# Reshaping a minibinder against a Demequina FMN reductase

The starting design was a helical minibinder of 64 residues, which laid its second and third helices across the NAD(P)H-dependent FMN reductase from Demequina.

Target sequence: MDTSGLRIGVILGSTRPRRRGESVAAWVMGQVGERDARYDLIDLRDHPLPLLDEPASASTGRYEHAHTQEWAATIARYDAFVIVCPEYNHGLPAALKNAVDYLWAEWLDKAAATVSYGNGGGQRSAEHLRNVLSAVGIAHVRPQVTLYNRDDFDGYTVTPNEHHLHGLEGMLGDLELWAAAMREVRAARES

Starting binder: SEKELREALIEFVRENYEEFLKQGKLREVRLLVKHGIPPTPEQIEAAIEMLADDMLRAILKKMR

In silico complex, binder last:
Amino acid sequence: MDTSGLRIGVILGSTRPRRRGESVAAWVMGQVGERDARYDLIDLRDHPLPLLDEPASASTGRYEHAHTQEWAATIARYDAFVIVCPEYNHGLPAALKNAVDYLWAEWLDKAAATVSYGNGGGQRSAEHLRNVLSAVGIAHVRPQVTLYNRDDFDGYTVTPNEHHLHGLEGMLGDLELWAAAMREVRAARES
Amino acid sequence: SEKELREALIEFVRENYEEFLKQGKLREVRLLVKHGIPPTPEQIEAAIEMLADDMLRAILKKMR
């Protein structure tokens, strides 16, 4: 499987001030600099989306608002995503869900992996996120990285150990293989 | 040509790198630096290209 030329978006899935996810995203970005795939940061703070305000279904591709069109153009650049996701009230953050809800074709037939965090490691949030990703036609890979607020952070700064690093490397390897496979799926559908 | 405009924008961003950092651009570089992680030369160049591509997109949209 040819993984050259892959573009992967690291989505920082929280927007709250003093978010632990910033440190997690920095850790991920710090681990990928020597990989052949190109990793870009997608910070939801940089993409201000009001609560979903498109009158037409995303499946139509008819986006009226500039904020939707800009978000669509951003997501369209990528073959796959690493989603840095906290757990808020057993679920994924409202801002992340809203960002997913805005688009359809731009998600379809891509790959994703999750780095979850929280008091319980964000595991419930990650399971809900997998259901959401399935609904928009993303192939979400089996491995994930789980970080616990008590054990894996010093305050707001992630303190990953050798086990987390090994897990991240394995997860990114799988993600890149699936991203390349899904790129072929998209190419086949366009012919 | 669009290819020539893109290359000019990349060089412009590279030449003004520190100023764009001060303006809050080049987000992934800023994130890494804030957290004590030196970006690789490849990551710096990727950030420059991303900003140049955004500028190119904005220019081409206004021409249409």

On helix 2, binder Leu31 sat against target Glu22, Ala25, Ala26 and Leu41, while binder Lys34 and His35 also engaged Glu22. On helix 3, binder Glu49 and Asp54 formed salt bridges with target Arg38 and Arg77. All structures and outcomes here were predicted, with no binding measurements behind them.

Each mutant was compared with its parent, the best binder up to that point.

## 1. Position 35

Valine in place of His35 was predicted to destabilize the complex. The histidine had hydrogen-bonded to target Glu22 and touched Ser23 and Ala26. The mutant could not be placed reliably, but short, branched valine offers no side-chain hydrogen bond and suits helices poorly.

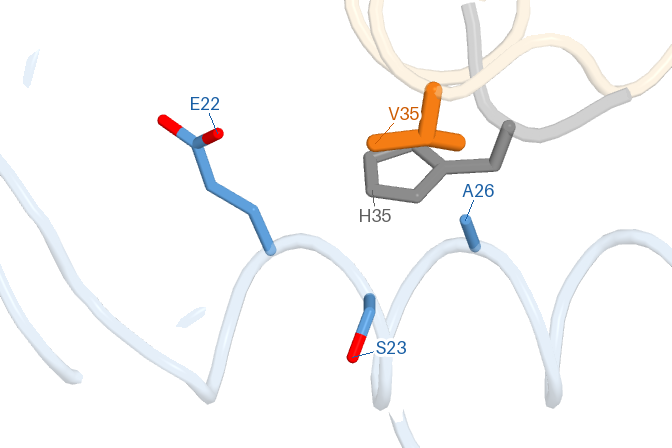
Valine (orange) in place of His35 (gray), with target Glu22, Ser23 and Ala26 (blue). Each close-up shows one of several predicted models, with close polar atoms joined by dashes; the description keeps to bonds found in a majority of the models.

## 2. Positions 35 and 54

Asparagine in place of His35, with glutamine in place of Asp54, scored below the parent. Its position on the target was uncertain. Shortening the reach toward target Glu22 or removing the charge facing Arg77 could have been responsible.

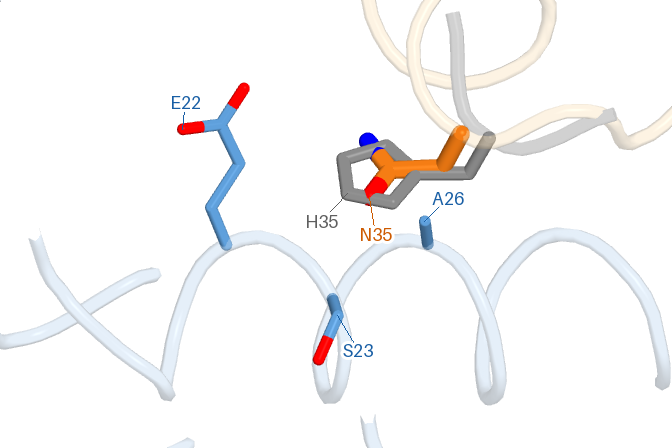
Asparagine in place of His35, near target Glu22, Ser23 and Ala26.

## 3. Positions 31 and 43

Isoleucine in place of Leu31 and aspartate in place of Gln43 were together predicted to be deleterious. No dependable arrangement emerged. Isoleucine branches closer to the backbone and may have fitted poorly against target Ala25 and Ala26, while aspartate could not donate glutamine's hydrogen bond to the target Met29 backbone.

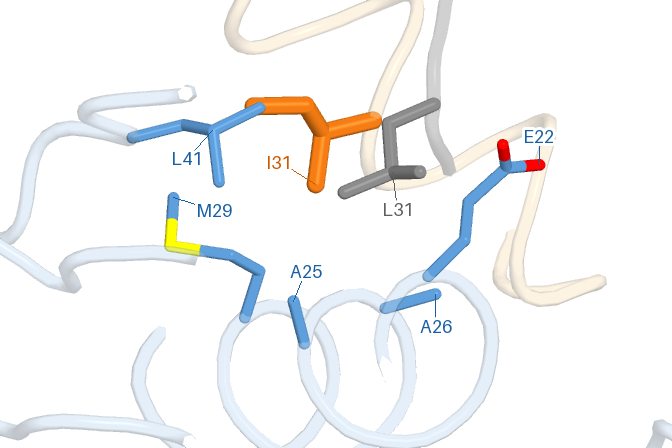
Isoleucine in place of Leu31, overlaid on the parent's pose, with target Glu22, Ala25, Ala26, Met29 and Leu41.

## 4. Position 31

Phenylalanine in place of Leu31 was predicted to stabilize the complex. The ring met the same target residues as leucine, perhaps filling that largely nonpolar patch more fully. Elsewhere, binder Glu28 gained contact with target Asp40, and binder Arg27 lost both a salt bridge to Asp43 and a like-charge approach to Arg19. This mutant became the parent.

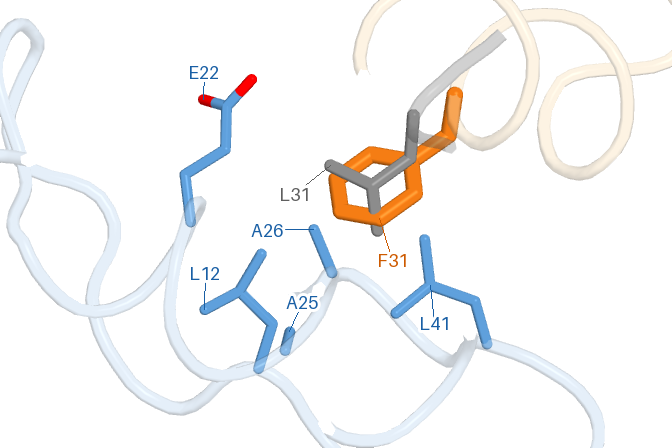
Phenylalanine in place of Leu31, among target Leu12, Glu22, Ala25, Ala26 and Leu41.

## 5. Positions 27 and 43

With glutamate in place of Arg27 and methionine in place of Gln43, the mutant scored far below the parent. Its contacts could not be trusted. Arg27 had paired with target Asp46, whereas Gln43 only grazed target Met29 and Gly33. Charge repulsion was plausible, though the edits were not separated.

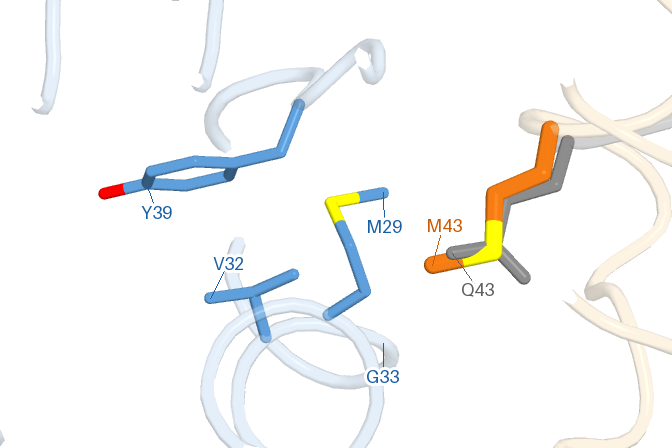
Methionine in place of Gln43, beside target Met29, Val32, Gly33 and Tyr39.

## 6. Positions 28 and 35

Isoleucine in place of Glu28, plus tyrosine in place of His35, was predicted to be strongly deleterious. The binder found no convincing placement. Isoleucine could not keep Glu28's hydrogen bond to the target Leu41 backbone, and tyrosine may have been too bulky beside target Glu22.

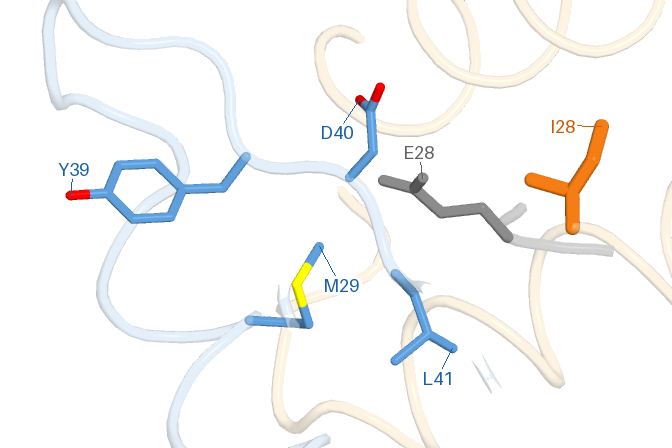
Isoleucine in place of Glu28, overlaid on the parent's pose, with target Met29, Tyr39, Asp40 and Leu41.

## 7. Positions 31 and 54

Combining isoleucine in place of Phe31 with histidine in place of Asp54 was predicted to destabilize the complex greatly. The geometry remained unresolved, but the edits removed both the ring lying against target Ala25 and Ala26 and the acid paired with Arg77. Either loss could have mattered.

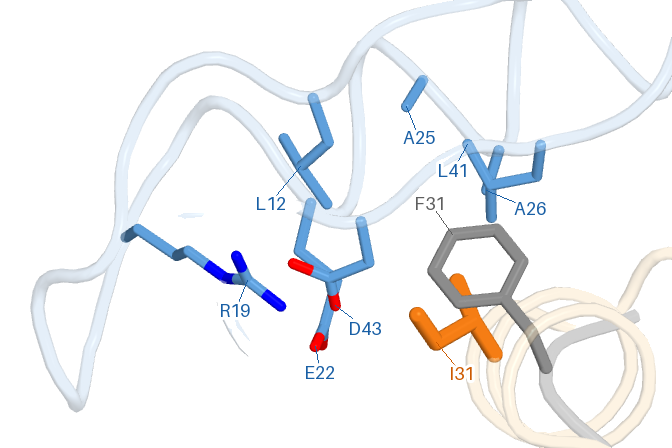
Isoleucine in place of Phe31, with target residues including Glu22, Ala25, Ala26 and Leu41.

## 8. Positions 31 and 54

Arginine in place of Phe31 and phenylalanine in place of Asp54 gave a mutant that scored far below the parent. Again, no reliable structure resulted. Burying a charge near target Leu41 would probably be costly, and phenylalanine could form no salt bridge with target Arg77.

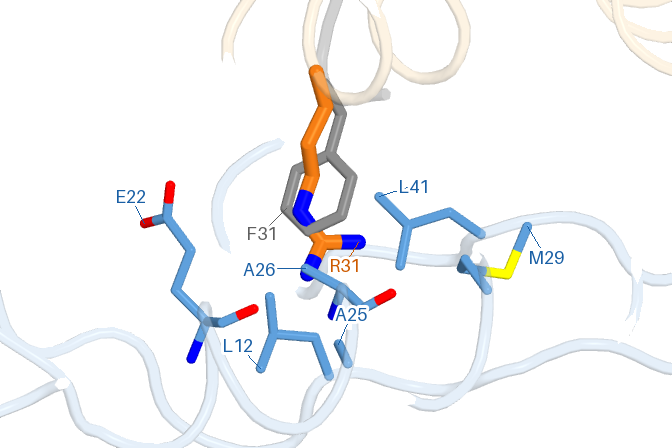
Arginine in place of Phe31, overlaid on the parent's pose, with target residues including Glu22, Ala25, Ala26 and Leu41.

## 9. Position 34

Tyrosine in place of Lys34 was predicted to be highly deleterious. Lysine had formed a salt bridge with target Glu22, which a neutral ring could not reproduce. Although the new contacts were uncertain, this lone edit suggested that the charge pair mattered.

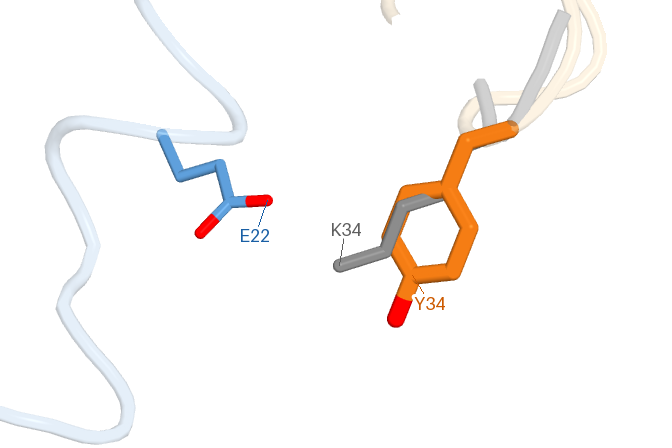
Tyrosine in place of Lys34, beside target Glu22.

## 10. Position 46

Serine in place of Ala46 was predicted to be neutral. Alanine had rested against target Arg38, whereas serine hydrogen-bonded to target Asp40. Meanwhile, binder Glu28 lost its hydrogen bond and packing with target Leu41, possibly cancelling the gain. The parent was retained.

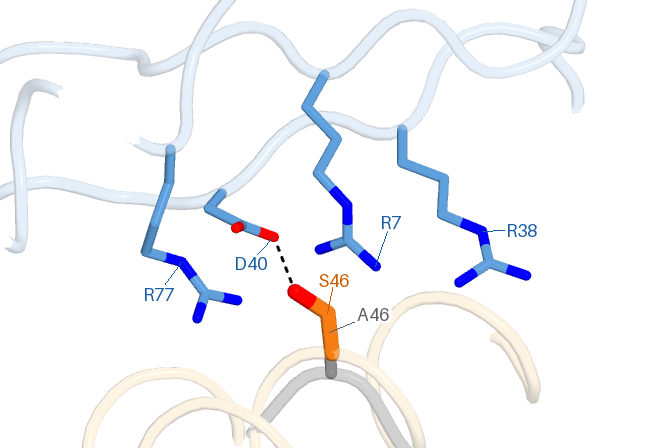
Serine in place of Ala46, near target Arg7, Arg38, Asp40 and Arg77.

## 11. Positions 42 and 50

Lysine in place of Glu42, together with arginine in place of Met50, scored above the parent. Glu42 had made no lasting contact, but lysine reached target Asp36 and hydrogen-bonded to its backbone. Arginine gave up methionine's packing on target Asp40 and only brushed Arg38 and Arg77.

Binder Thr40 also gained a hydrogen bond to the target Gly33 backbone, while binder Glu28 lost contact with Asp40 and Leu41. The new backbone bonds may have outweighed these losses, but neither edit could be credited alone. Both were carried forward.

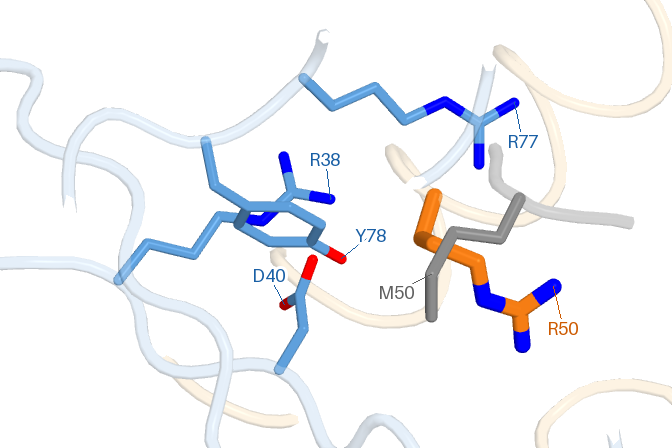
Arginine in place of Met50, near target Arg38, Asp40, Arg77 and Tyr78.

## 12. Positions 46 and 50

Serine in place of Ala46 and lysine in place of Arg50 were jointly predicted to be beneficial. Serine kept alanine's contacts with target Arg38. Unlike the loosely engaged arginine, lysine lay against target Asp40 and hydrogen-bonded to the Leu41 backbone. Binder Glu28 regained its own bond to that backbone, though binder Lys42 lost its bond to Asp36.

These contacts hinted that lysine fitted better, without excluding a role for serine. Both edits entered the parent.

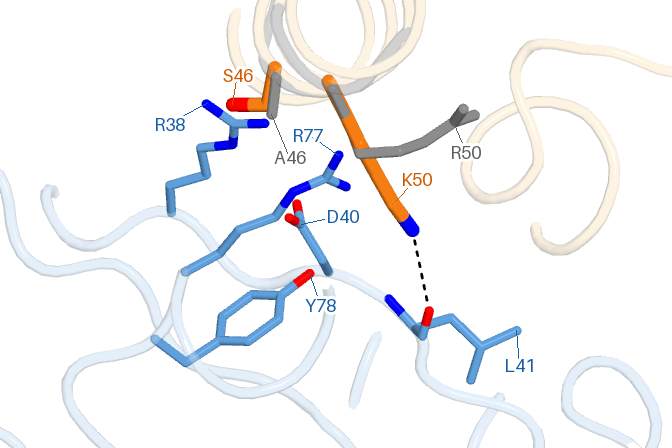
Lysine in place of Arg50 and serine in place of Ala46, with target Arg38, Asp40, Leu41, Arg77 and Tyr78.

## 13. Position 27

Lysine in place of Arg27 scored about level with the parent. Both side chains formed a salt bridge with target Asp46, suggesting that either positive group would serve. Arginine stayed.

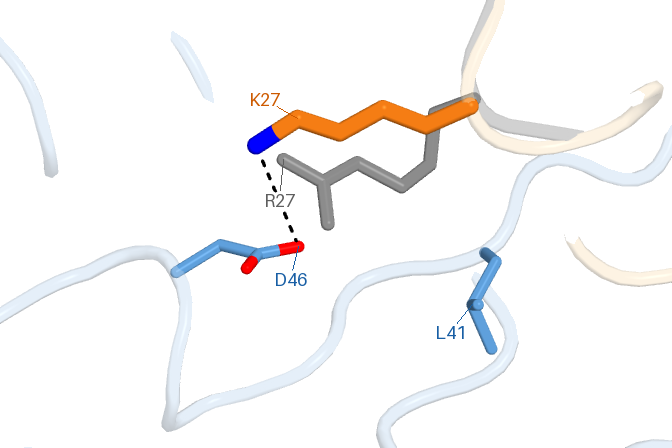
Lysine in place of Arg27, near target Leu41 and Asp46.

## 14. Position 31

Leucine in place of Phe31 was predicted to stabilize the complex, and was kept. It covered the same patch, apart from target Met29. Binder Lys34 and His35 gained packing on target Glu22 and Ser23, respectively, and binder Lys42 recovered its bond to Asp36, while binder Asp53 lost a salt bridge to Arg7.

This reversed the preference seen in mutant 4. The intervening helix 3 edits may have changed which side chain fitted best, but the contacts at position 31 did not explain why.

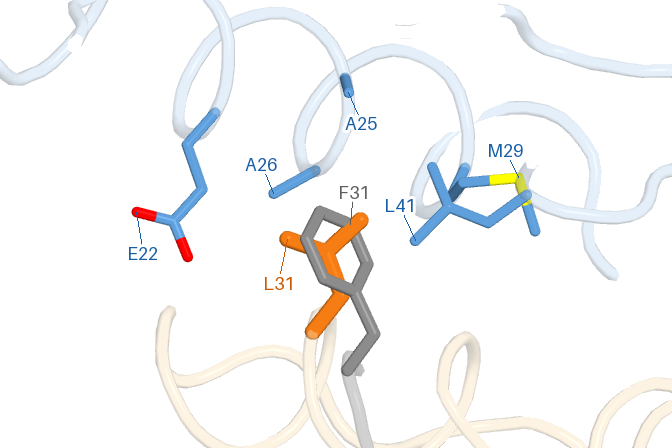
Leucine in place of Phe31, among target Glu22, Ala25, Ala26, Met29 and Leu41.

## 15. Position 35

Asparagine in place of His35 was predicted to be neutral, and was not adopted. In this parent, histidine touched target Glu22, Ser23 and Ala26 without its earlier hydrogen bond, and asparagine touched only Ala26. That tolerance cast suspicion on the Asp54 edit in mutant 2, although the parents differed.

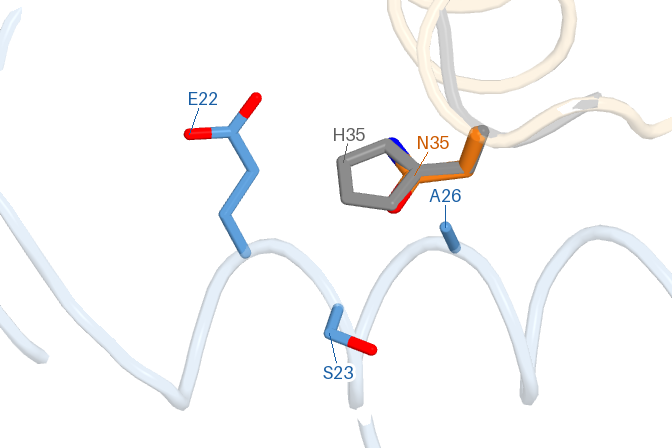
Asparagine in place of His35, beside target Glu22, Ser23 and Ala26.

## 16. Positions 35 and 40

With methionine in place of His35 and phenylalanine in place of Thr40, the mutant scored far below the parent. Methionine preserved histidine's packing partners. Phenylalanine lay against target Gly33 and Glu34 but lacked threonine's hydrogen bond to the Gly33 backbone, and binder Ile37 lost contact with target Gly30. A disturbed binder loop was a plausible cause, though methionine could have contributed.

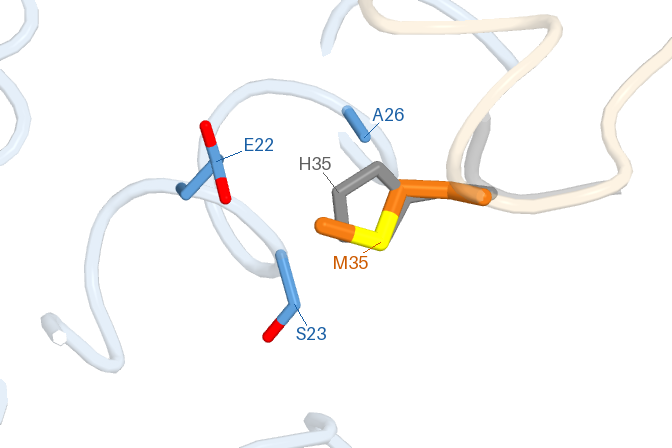
Methionine in place of His35, near target Glu22, Ser23 and Ala26.

## What this target wants from a binder

The best design was mutant 14, which scored far above the start and had a confidently predicted interface. It differed from the start by Lys42, Ser46 and Lys50.

Final binder: SEKELREALIEFVRENYEEFLKQGKLREVRLLVKHGIPPTPKQIESAIEKLADDMLRAILKKMR

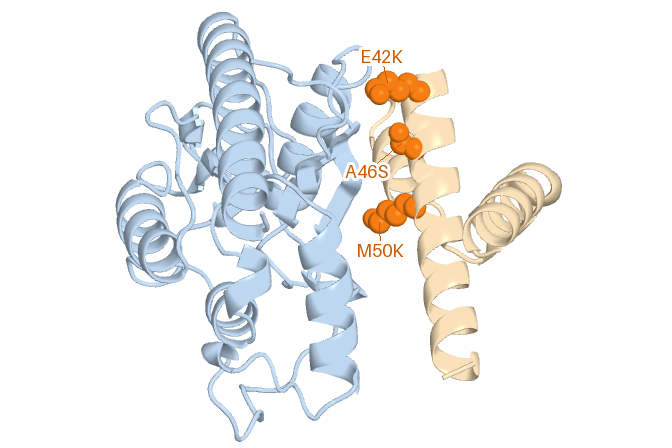
The final complex, with the target pale blue, the binder pale orange and side chains that differ from the start as orange spheres.

On binder helix 2, the predictions favored leucine or phenylalanine at position 31, depending on context, against target Ala25, Ala26 and Leu41. Around it, they favored lysine at 34 for target Glu22, arginine or lysine at 27 for target Asp46, and histidine at 35, where asparagine was also tolerated in the best design.

Along the loop and helix 3, the favored combination offered hydrogen bonds to the target backbone from Thr40, Lys42, Gln43 and Lys50. It kept a small residue at 46 and acids at 49 and 54, facing target Arg38 and Arg77.

The predictions argued most directly against tyrosine at 34 and valine at 35. Paired edits gave less certain warnings against isoleucine or arginine at 31, an acid at 27, a bulky ring at 40, and removing the acids at 28 or 54.